User: The target is an ASCH domain-containing protein from Streptomycetaceae.

Target sequence: MSEPAGTPQSFTTLWTNDLCRHLARGGYAGRRLRVLFGGPHQSLPSFRLAGVKPGDRVFPVRVHRTRLHVLGRLKVARIIPYGEAADELAKLPDWSPLEGGCVSEVLVGPPGTPLDFGTTVPGELLERLTYRSRRAERRLRFVEDGRLMRSIGLQGVYRLAPESAAELGRLVDAAAAAGAPAAPTAPPVSPG

Starting binder sequence: SEARDAALIEKLLSEVFLTQNPLIEDGPDEDPEVLYKKLTAKAEANLAEAKKQGMSPKAYKTLKNSLQGMLSKFKSSMEPSNN

Folding the sequences together gives this model.
């Protein structure tokens, strides 16, 4: 089904397990996403090159022990060159642990979903998870028997097919609802 | 200049990234080992290009470290995810 022009698109971006461990130890679980950092760095892929625009949504994901985890969702309000982002970042809670060494762009948005490291994509959904190019839809590569055998197919910022975006959104929304009346998150731990 | 070198770093890193994923929406079609060799060759070519364009030693070291990190993480992503 063709989408109208201007329909928001959704993307995944892959986070490393080292980054996720660092954030969890730093008390970031439960905090609402406000920013994502990007650029042509292997761990911080370029959102501009992937075609992310204001109004779109980005789901950070990670692969841990053959399970795909969806960590949250940020709605993009602006994409700012990193060298021009200081004033905008100063208005936000400290998310500097997400910064890599080669950051060139910052996505900012309204408070997103709470960051959550425990939500797995069920194997049935993983088997049908689909990414969309302008001309075709492609299944996520390297999925076997409900397990993701390699993360290389997620290494980038890739556009989800609409149904896959809706399914990931439902997982993230369910996780946020389950935690919404929960205790406040631990205070952040400054990395340095 | 620092601004010129920073822009050149981003350009040269982007070219290696696009070698990994020449059709961003479709992902790579090639065997990961073949793609790794292509990425390595492109990274080496782009380091040579940075020298040819007169990149400062500090900026060159930043570019080299970033490319080495990119290649290391790509190689890691080729491994089975069950570890």
């Amino acid at each position: 089904m063709s989408e109208p022009a201007g329909t928001p698109q959704s993307f995944t971006t892959l986070w490393t397990n080292d980054l996720c461990r660092h954030l969890a130890r730093g008390g970031y679980a439960g905090r609402r996403l406000r920013v994502l950092f990007g650029g042509p760095h292997q761990s911080l892929p370029s959102f501009r090159l992937a075609g992310v625009k204001p109004g779109d949504r980005v789901f950070p994901v990670r692969v841990h022990r053959t399970r795909l985890h969806v960590l949250g969702r940020l709605k993009v309000a602006r994409i700012i060159p990193y060298g021009e982002a200081a004033d905008e970042l100063a208005k936000l809670p400290d998310w500097s642990p997400l910064e890599g060494g080669c950051v060139s762009e910052v996505l900012v948005g309204p408070p997103g979903t709470p960051l959550d490291f425990g939500t797995t994509v069920p194997g049935e959904l993983l088997e049908r998870l689909t990414y969309r190019s302008r001309r075709a839809e492609r299944r996520l590569r390297f999925v076997e028997d409900g397990r993701l055998m390699r993360s290389i197919g997620l290494q980038g910022v890739y556009r989800l097919a609409p149904e896959s975006a809706a399914e990931l959104g439902r997982l993230v929304d369910a996780a946020a609802a389950a935690g919404a009346p929960a205790a406040p998150t631990a205070p952040p731990v400054s990395p340095g | 200049s620092e601004a010129r070198d920073a822009a050149l770093i981003e350009k040269l890193l982007s070219e290696v990234f696009l070698t990994q994923n020449p059709l961003i929406e479709d992902g790579p079609d090639e065997d990961p080992e073949v793609l790794y060799k292509k990425l390595t060759a492109k990274a080496e070519a782009n380091l040579a290009e940075a020298k040819k364009q007169g990149m400062s030693p500090k900026a060159y070291k930043t570019l080299k470290n970033s490319l080495q990190g990119m290649l290391s993480k790509f190689k890691s992503s080729m491994e089975p995810s069950n570890n």

Expert: All structures and outcomes here are computed predictions, untested by experiment.

User: How would binding shift if the binder took on F17->Y?

Expert: It is predicted to strengthen, and this variant becomes the reference, the design that further changes build on and are compared with. The starting binder has no reliable placement on the target, whereas Y17, in helix 1, rests against target P45. Tyrosine adds a hydroxyl to the ring, though this contact alone doesn't explain the gain.

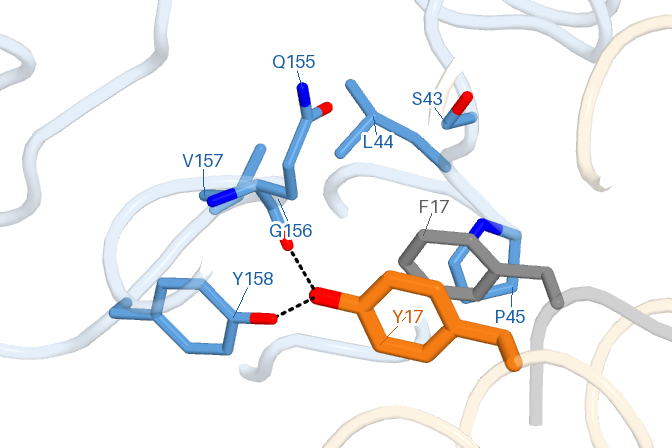
Binder F17->Y, with the old side chain gray, the new one orange, and target residues including P45 and Y158 blue. Throughout, dashed lines are the polar contacts of just the one model drawn; a bond that most other predictions lack is treated as absent in the text.

User: Suppose I introduce E30->R, L35->Q, F74->W and P80->V. What happens?

Expert: Predicted binding decreases. In the reference, the backbone of binder E30 hydrogen-bonds to target R141, and F74 in helix 3 lies against target I152. Binder P80 only grazes the target, and L35 has no consistent partner there. The variant has no dependable binding position, and no single change can be blamed.

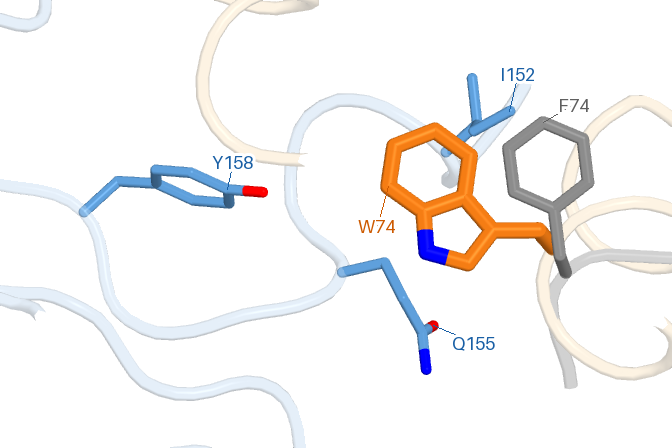
Binder F74->W with target I152, Q155 and Y158.

User: Is the Y17->W variant a stronger binder than the reference?

Expert: No, the two are predicted to be about equal, so Y17 stays. Tyrosine touches target P45, while the larger tryptophan reaches target P40, S46 and L49. The patch seems to accept a bigger ring without rewarding it.

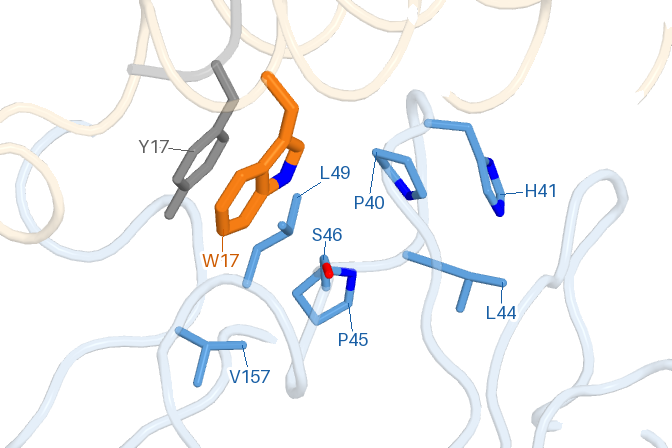
Binder Y17->W with target P40, P45, S46 and L49.

User: How would binding respond to E25->D, D29->A, P32->N and N83->S?

Expert: It is expected to weaken greatly. In the reference, binder E25 forms a salt bridge with target R134, D29 pairs with target R138 and R141, and P32 sits against target F142 and I152. Binder N83 hardly reaches the target. The variant shortens one acid, removes another and puts a polar amide on a hydrophobic patch. Any of these could be why it has no reliable placement.

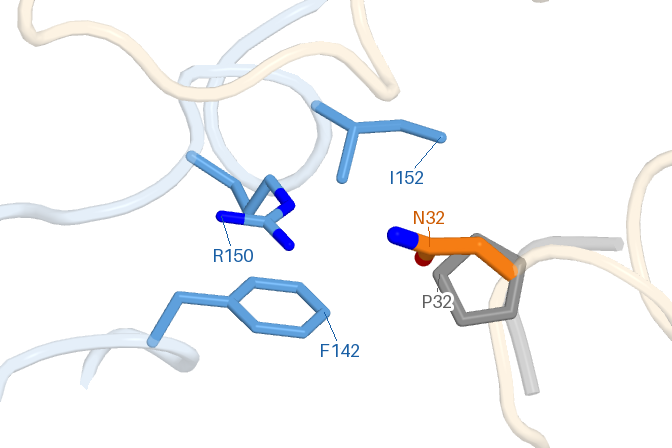
Binder P32->N with target F142, R150 and I152.

User: What happens if I introduce Y17->M?

Expert: Modelled binding decreases. Methionine keeps the contact with target P45 and adds P40 and L44, but binder P32, K73 and S77 lose their respective contacts with target F142, S43 and Q155. A flexible chain may position the whole binder less well than tyrosine does.

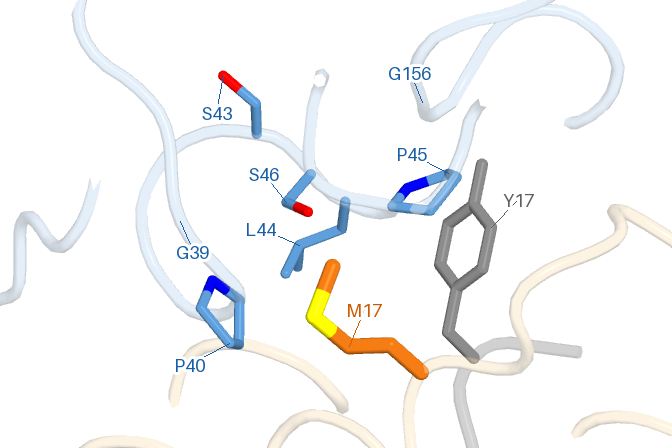
Binder Y17->M with target P40, L44 and P45.

User: Does the Y17->T variant bind more strongly than the reference?

Expert: No, it is predicted to be weaker, and Y17 remains. The ring that lies on target P45 is gone, and the binder's position becomes uncertain. Threonine may be too short to reach the patch, and its branched side chain generally suits helices poorly.

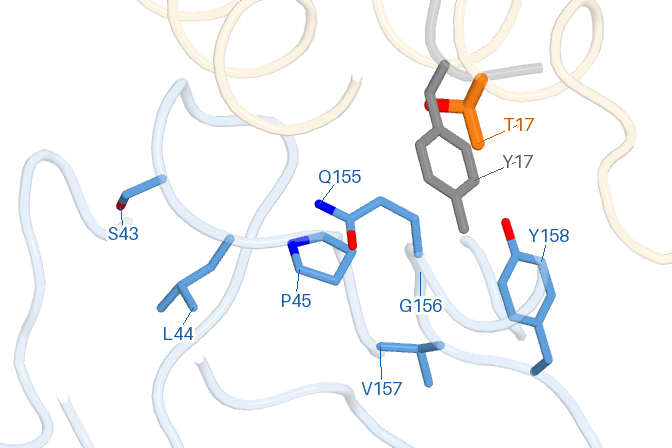
Binder Y17->T with target P45, V157 and Y158.

User: Which way would P22->R move binding?

Expert: It is predicted to strengthen greatly, making this the new reference. Binder P22 only brushes target R138, and R22 only brushes target R134, a like charge, so direct attraction is an unlikely cause. Nearby, binder I24 gains contact with target G153 and Q155, and E25 with target S133, while G27 and D29 give up their bonds to target R138. Proline cannot donate a backbone hydrogen bond, so removing it plausibly lets the end of helix 1 settle better against the target.

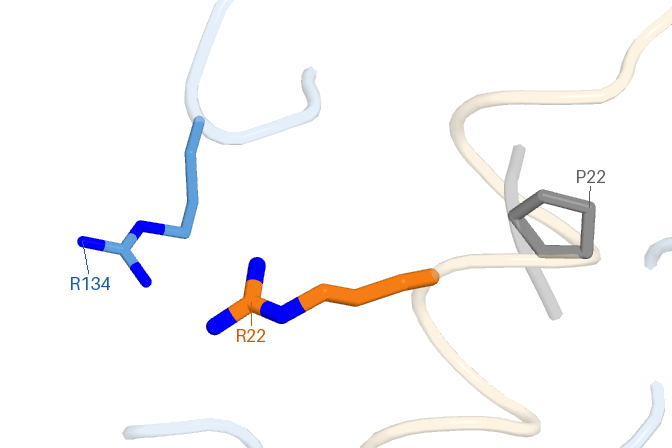
Binder P22->R with target R134.

User: Say I now make Y17->F. What happens to binding?

Expert: Predicted binding stays about level, so the reference keeps Y17. Both rings cover target P40, P45, S46 and L49. The tyrosine's hydrogen bond to the backbone of target S46 disappears, and binder Q20 gains one to the backbone of target Q155. With R22 present, the hydroxyl appears dispensable, although tyrosine is favored in the starting sequence.

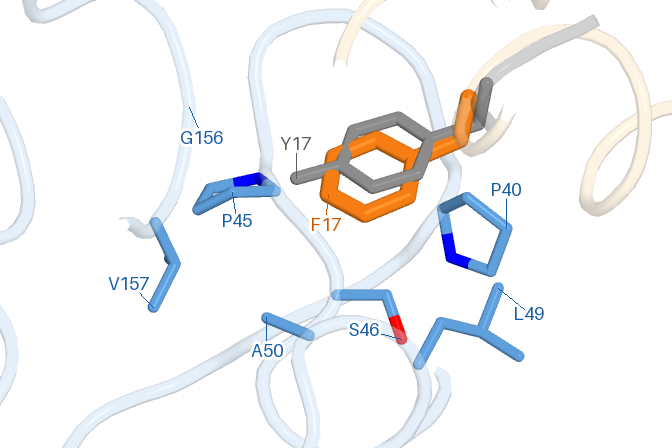
Binder Y17->F with target P40, P45, S46 and L49.

User: Is the L13->W variant stronger than the reference?

Expert: No, it is computed to be roughly equivalent, and L13 stays. Leucine, in helix 1, contacts target P40 and H41. Tryptophan lies against target G39 and P40 and hydrogen-bonds to the P40 backbone, but binder Y17 loses its own contact with that proline. The gains and losses may cancel.

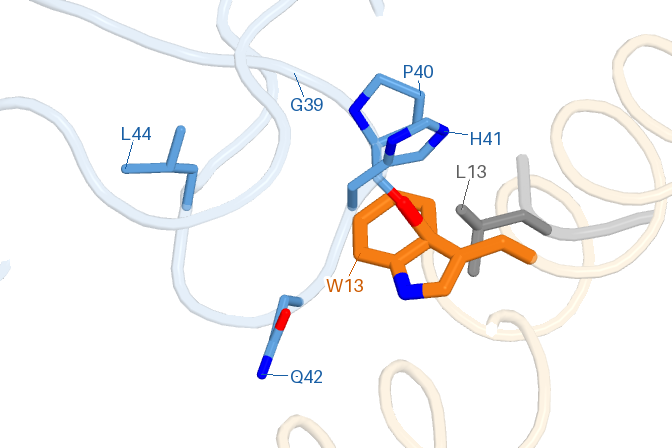
Binder L13->W with target G39, P40 and H41.

User: How would binding shift with S77->F?

Expert: It is expected to weaken. Binder S77, in helix 3, touches target I152 and makes backbone-to-backbone hydrogen bonds with target S151 and I152. Phenylalanine still bonds to both and spreads onto target L14, T16 and Q155, though its bond to S151 no longer joins two backbones. Binder L23, I24 and E25 gain contacts too. The added contacts don't explain the decline, but the bulky ring may disturb a close backbone fit.

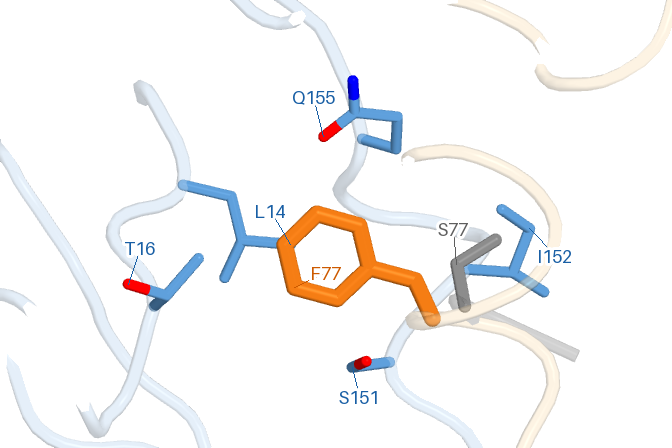
Binder S77->F with target L14, T16, S151, I152 and Q155.

User: What if I introduce L13->Q, I24->D, S66->H and S77->L together?

Expert: Predicted binding falls sharply. Binder Q13 keeps little of leucine's contact with target P40 and H41. Binder I24 lies against target G153, Q155 and Y158, whereas D24 merely skims target R134, and E25 also loses target Y158. Binder H66 reaches target C102 where serine only grazes H41 and Q42, and L77 adds contact with target L14 but loses the bond to S151. Making two hydrophobic residues of helix 1 polar is a plausible cost, but this variant can't separate the four effects.

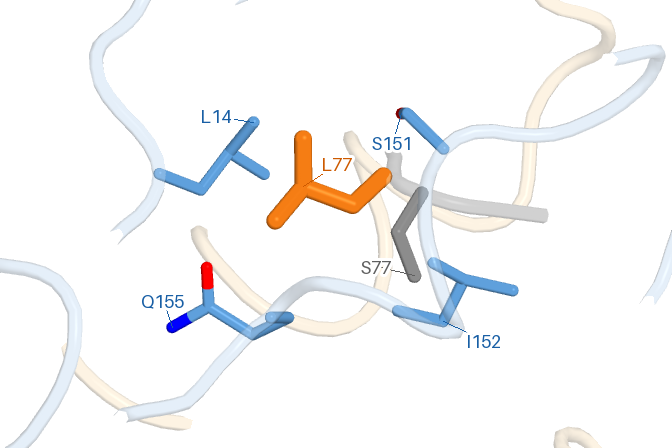
Binder S77->L with target L14, S151, I152 and Q155.

User: Is a variant with Y17->F, N21->Q, G27->H and E30->M stronger than the reference?

Expert: Yes, it is predicted to be stronger, and all four changes carry forward. Binder Q21 retains asparagine's packing and hydrogen bond with target Y158 and, being one carbon longer, also bonds to the backbone of target V157. Binder F17 still covers target P45, S46 and L49. In the loop, H27 grazes target R141 as glycine does, M30 preserves the backbone bond to it, and D29 gains one. Binder I24 trades target Q155 for I152. Glutamine's reach is an appealing explanation, but no variant tests it alone.

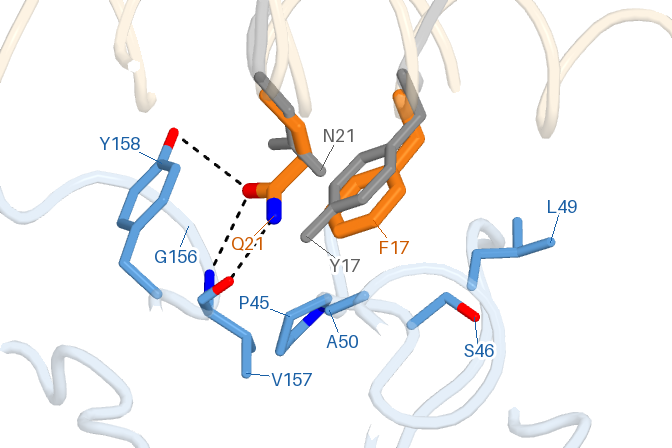
Binder Y17->F and N21->Q with target P45, S46, L49, V157 and Y158.

User: How would E10->L, F17->G, D31->S and S81->T affect binding?

Expert: They are predicted to weaken it. Binder L10 touches target P40 but cannot replace glutamate's hydrogen bond to target H41 or its salt bridge with R48. Binder G17 leaves the patch around target P45 without a ring, and Q21 loses its bonds to target V157 and Y158. Binder position 31 remains marginal, while T81 preserves serine's backbone pairing and adds contact with target V63 and R150. The losses along helix 1 seem the likeliest cause, though no change is isolated.

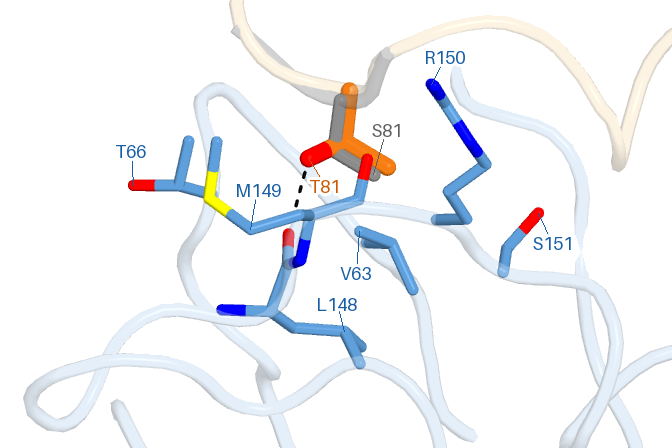
Binder S81->T with target V63, T66, L148, M149 and R150.

User: Suppose I make I24->D on its own. What happens?

Expert: Modelled binding drops steeply, so I24 stays. Isoleucine nestles against target I152, G153 and Y158. Aspartate retains only Y158, with a new hydrogen bond to it. Meanwhile binder Q21 loses its bond to that tyrosine, E25 loses its packing there, and E10 loses its bond to target H41. A short, charged side chain is probably costly to bury on this largely hydrophobic surface, and the disturbance appears to spread along the helix.

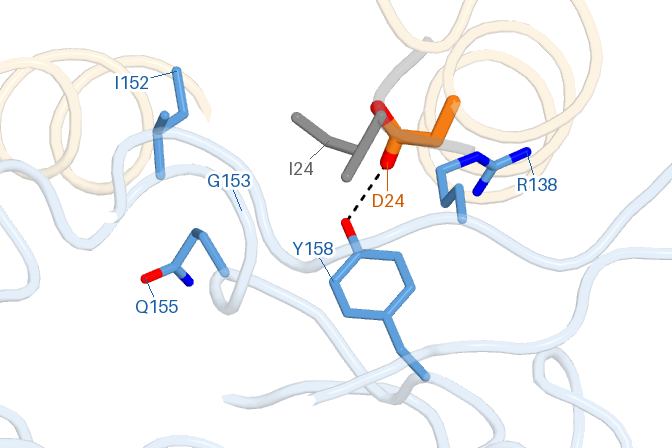
Binder I24->D with target I152, G153 and Y158.

User: Does a variant with Q21->F, K73->R, E79->R and P80->V bind more strongly than the reference?

Expert: No, it is predicted to be weaker. Binder F21 rests on target A50 and Y158 but lacks glutamine's hydrogen bonds. Binder R73 meets target Q155 where lysine meets S43, V80 largely loses proline's contact with target R150, and position 79 stays peripheral. Binder L13 also slips off target P40. The missing hydrogen bonds may matter, but so may the other changes.

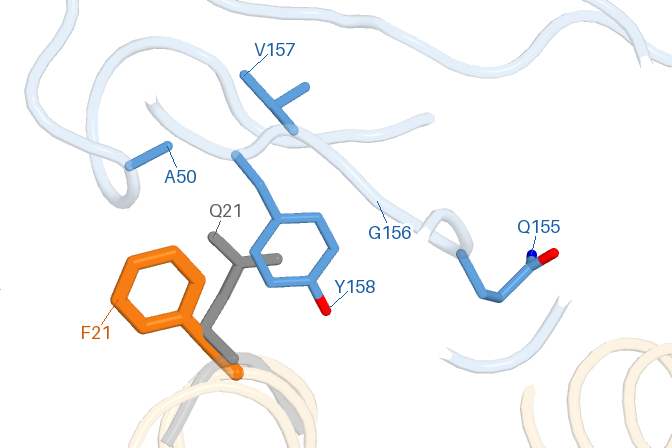
Binder Q21->F with target A50, V157 and Y158.

User: Which design is best overall?

Expert: The one carrying N21->Q, P22->R, G27->H and E30->M, with position 17 back at its original phenylalanine. It is predicted to bind far better than the start, with a confidently modelled interface.

Final binder sequence: SEARDAALIEKLLSEVFLTQQRLIEDHPDMDPEVLYKKLTAKAEANLAEAKKQGMSPKAYKTLKNSLQGMLSKFKSSMEPSNN

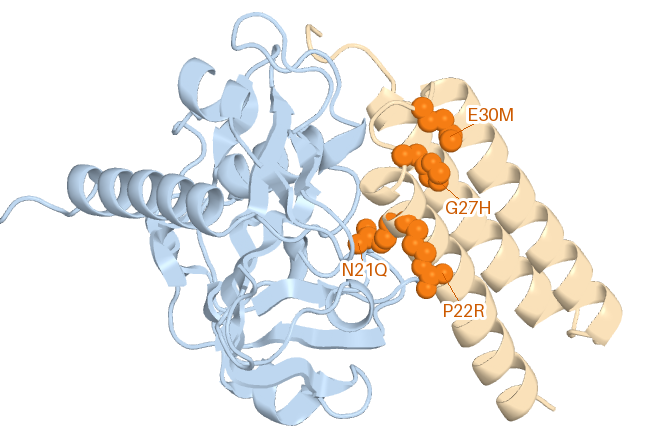
The final complex, with the target pale blue, the binder pale orange, and side chains that differ from the start as orange spheres.

User: What does this target want from a binder?

Expert: The predictions favor a helix 1 that combines hydrophobic packing with well-placed polar groups. That means an aromatic ring at binder position 17 for target P45, S46 and L49, and a hydrophobic residue such as isoleucine at 24 for target I152, G153 and Y158. Leucine and tryptophan do about equally well at 13, beside target P40. Arginine is strongly favored over proline at 22, probably for the helix's shape. The best design also has Q21 bonding to target V157 and Y158, and E10 pairing with target H41 and R48, though neither is tested alone.

Elsewhere, binder P32 and F74 pack around target I152, and much of the modelled interface uses the binder's backbone: positions 28 to 30 with target R141, S77 with target S151 and I152, and S81 with target R65, T66 and M149. The predictions favor keeping 77 small, and avoiding aspartate at 24, proline at 22, and threonine or methionine at 17. Extra contact from a larger side chain does not by itself improve predicted binding.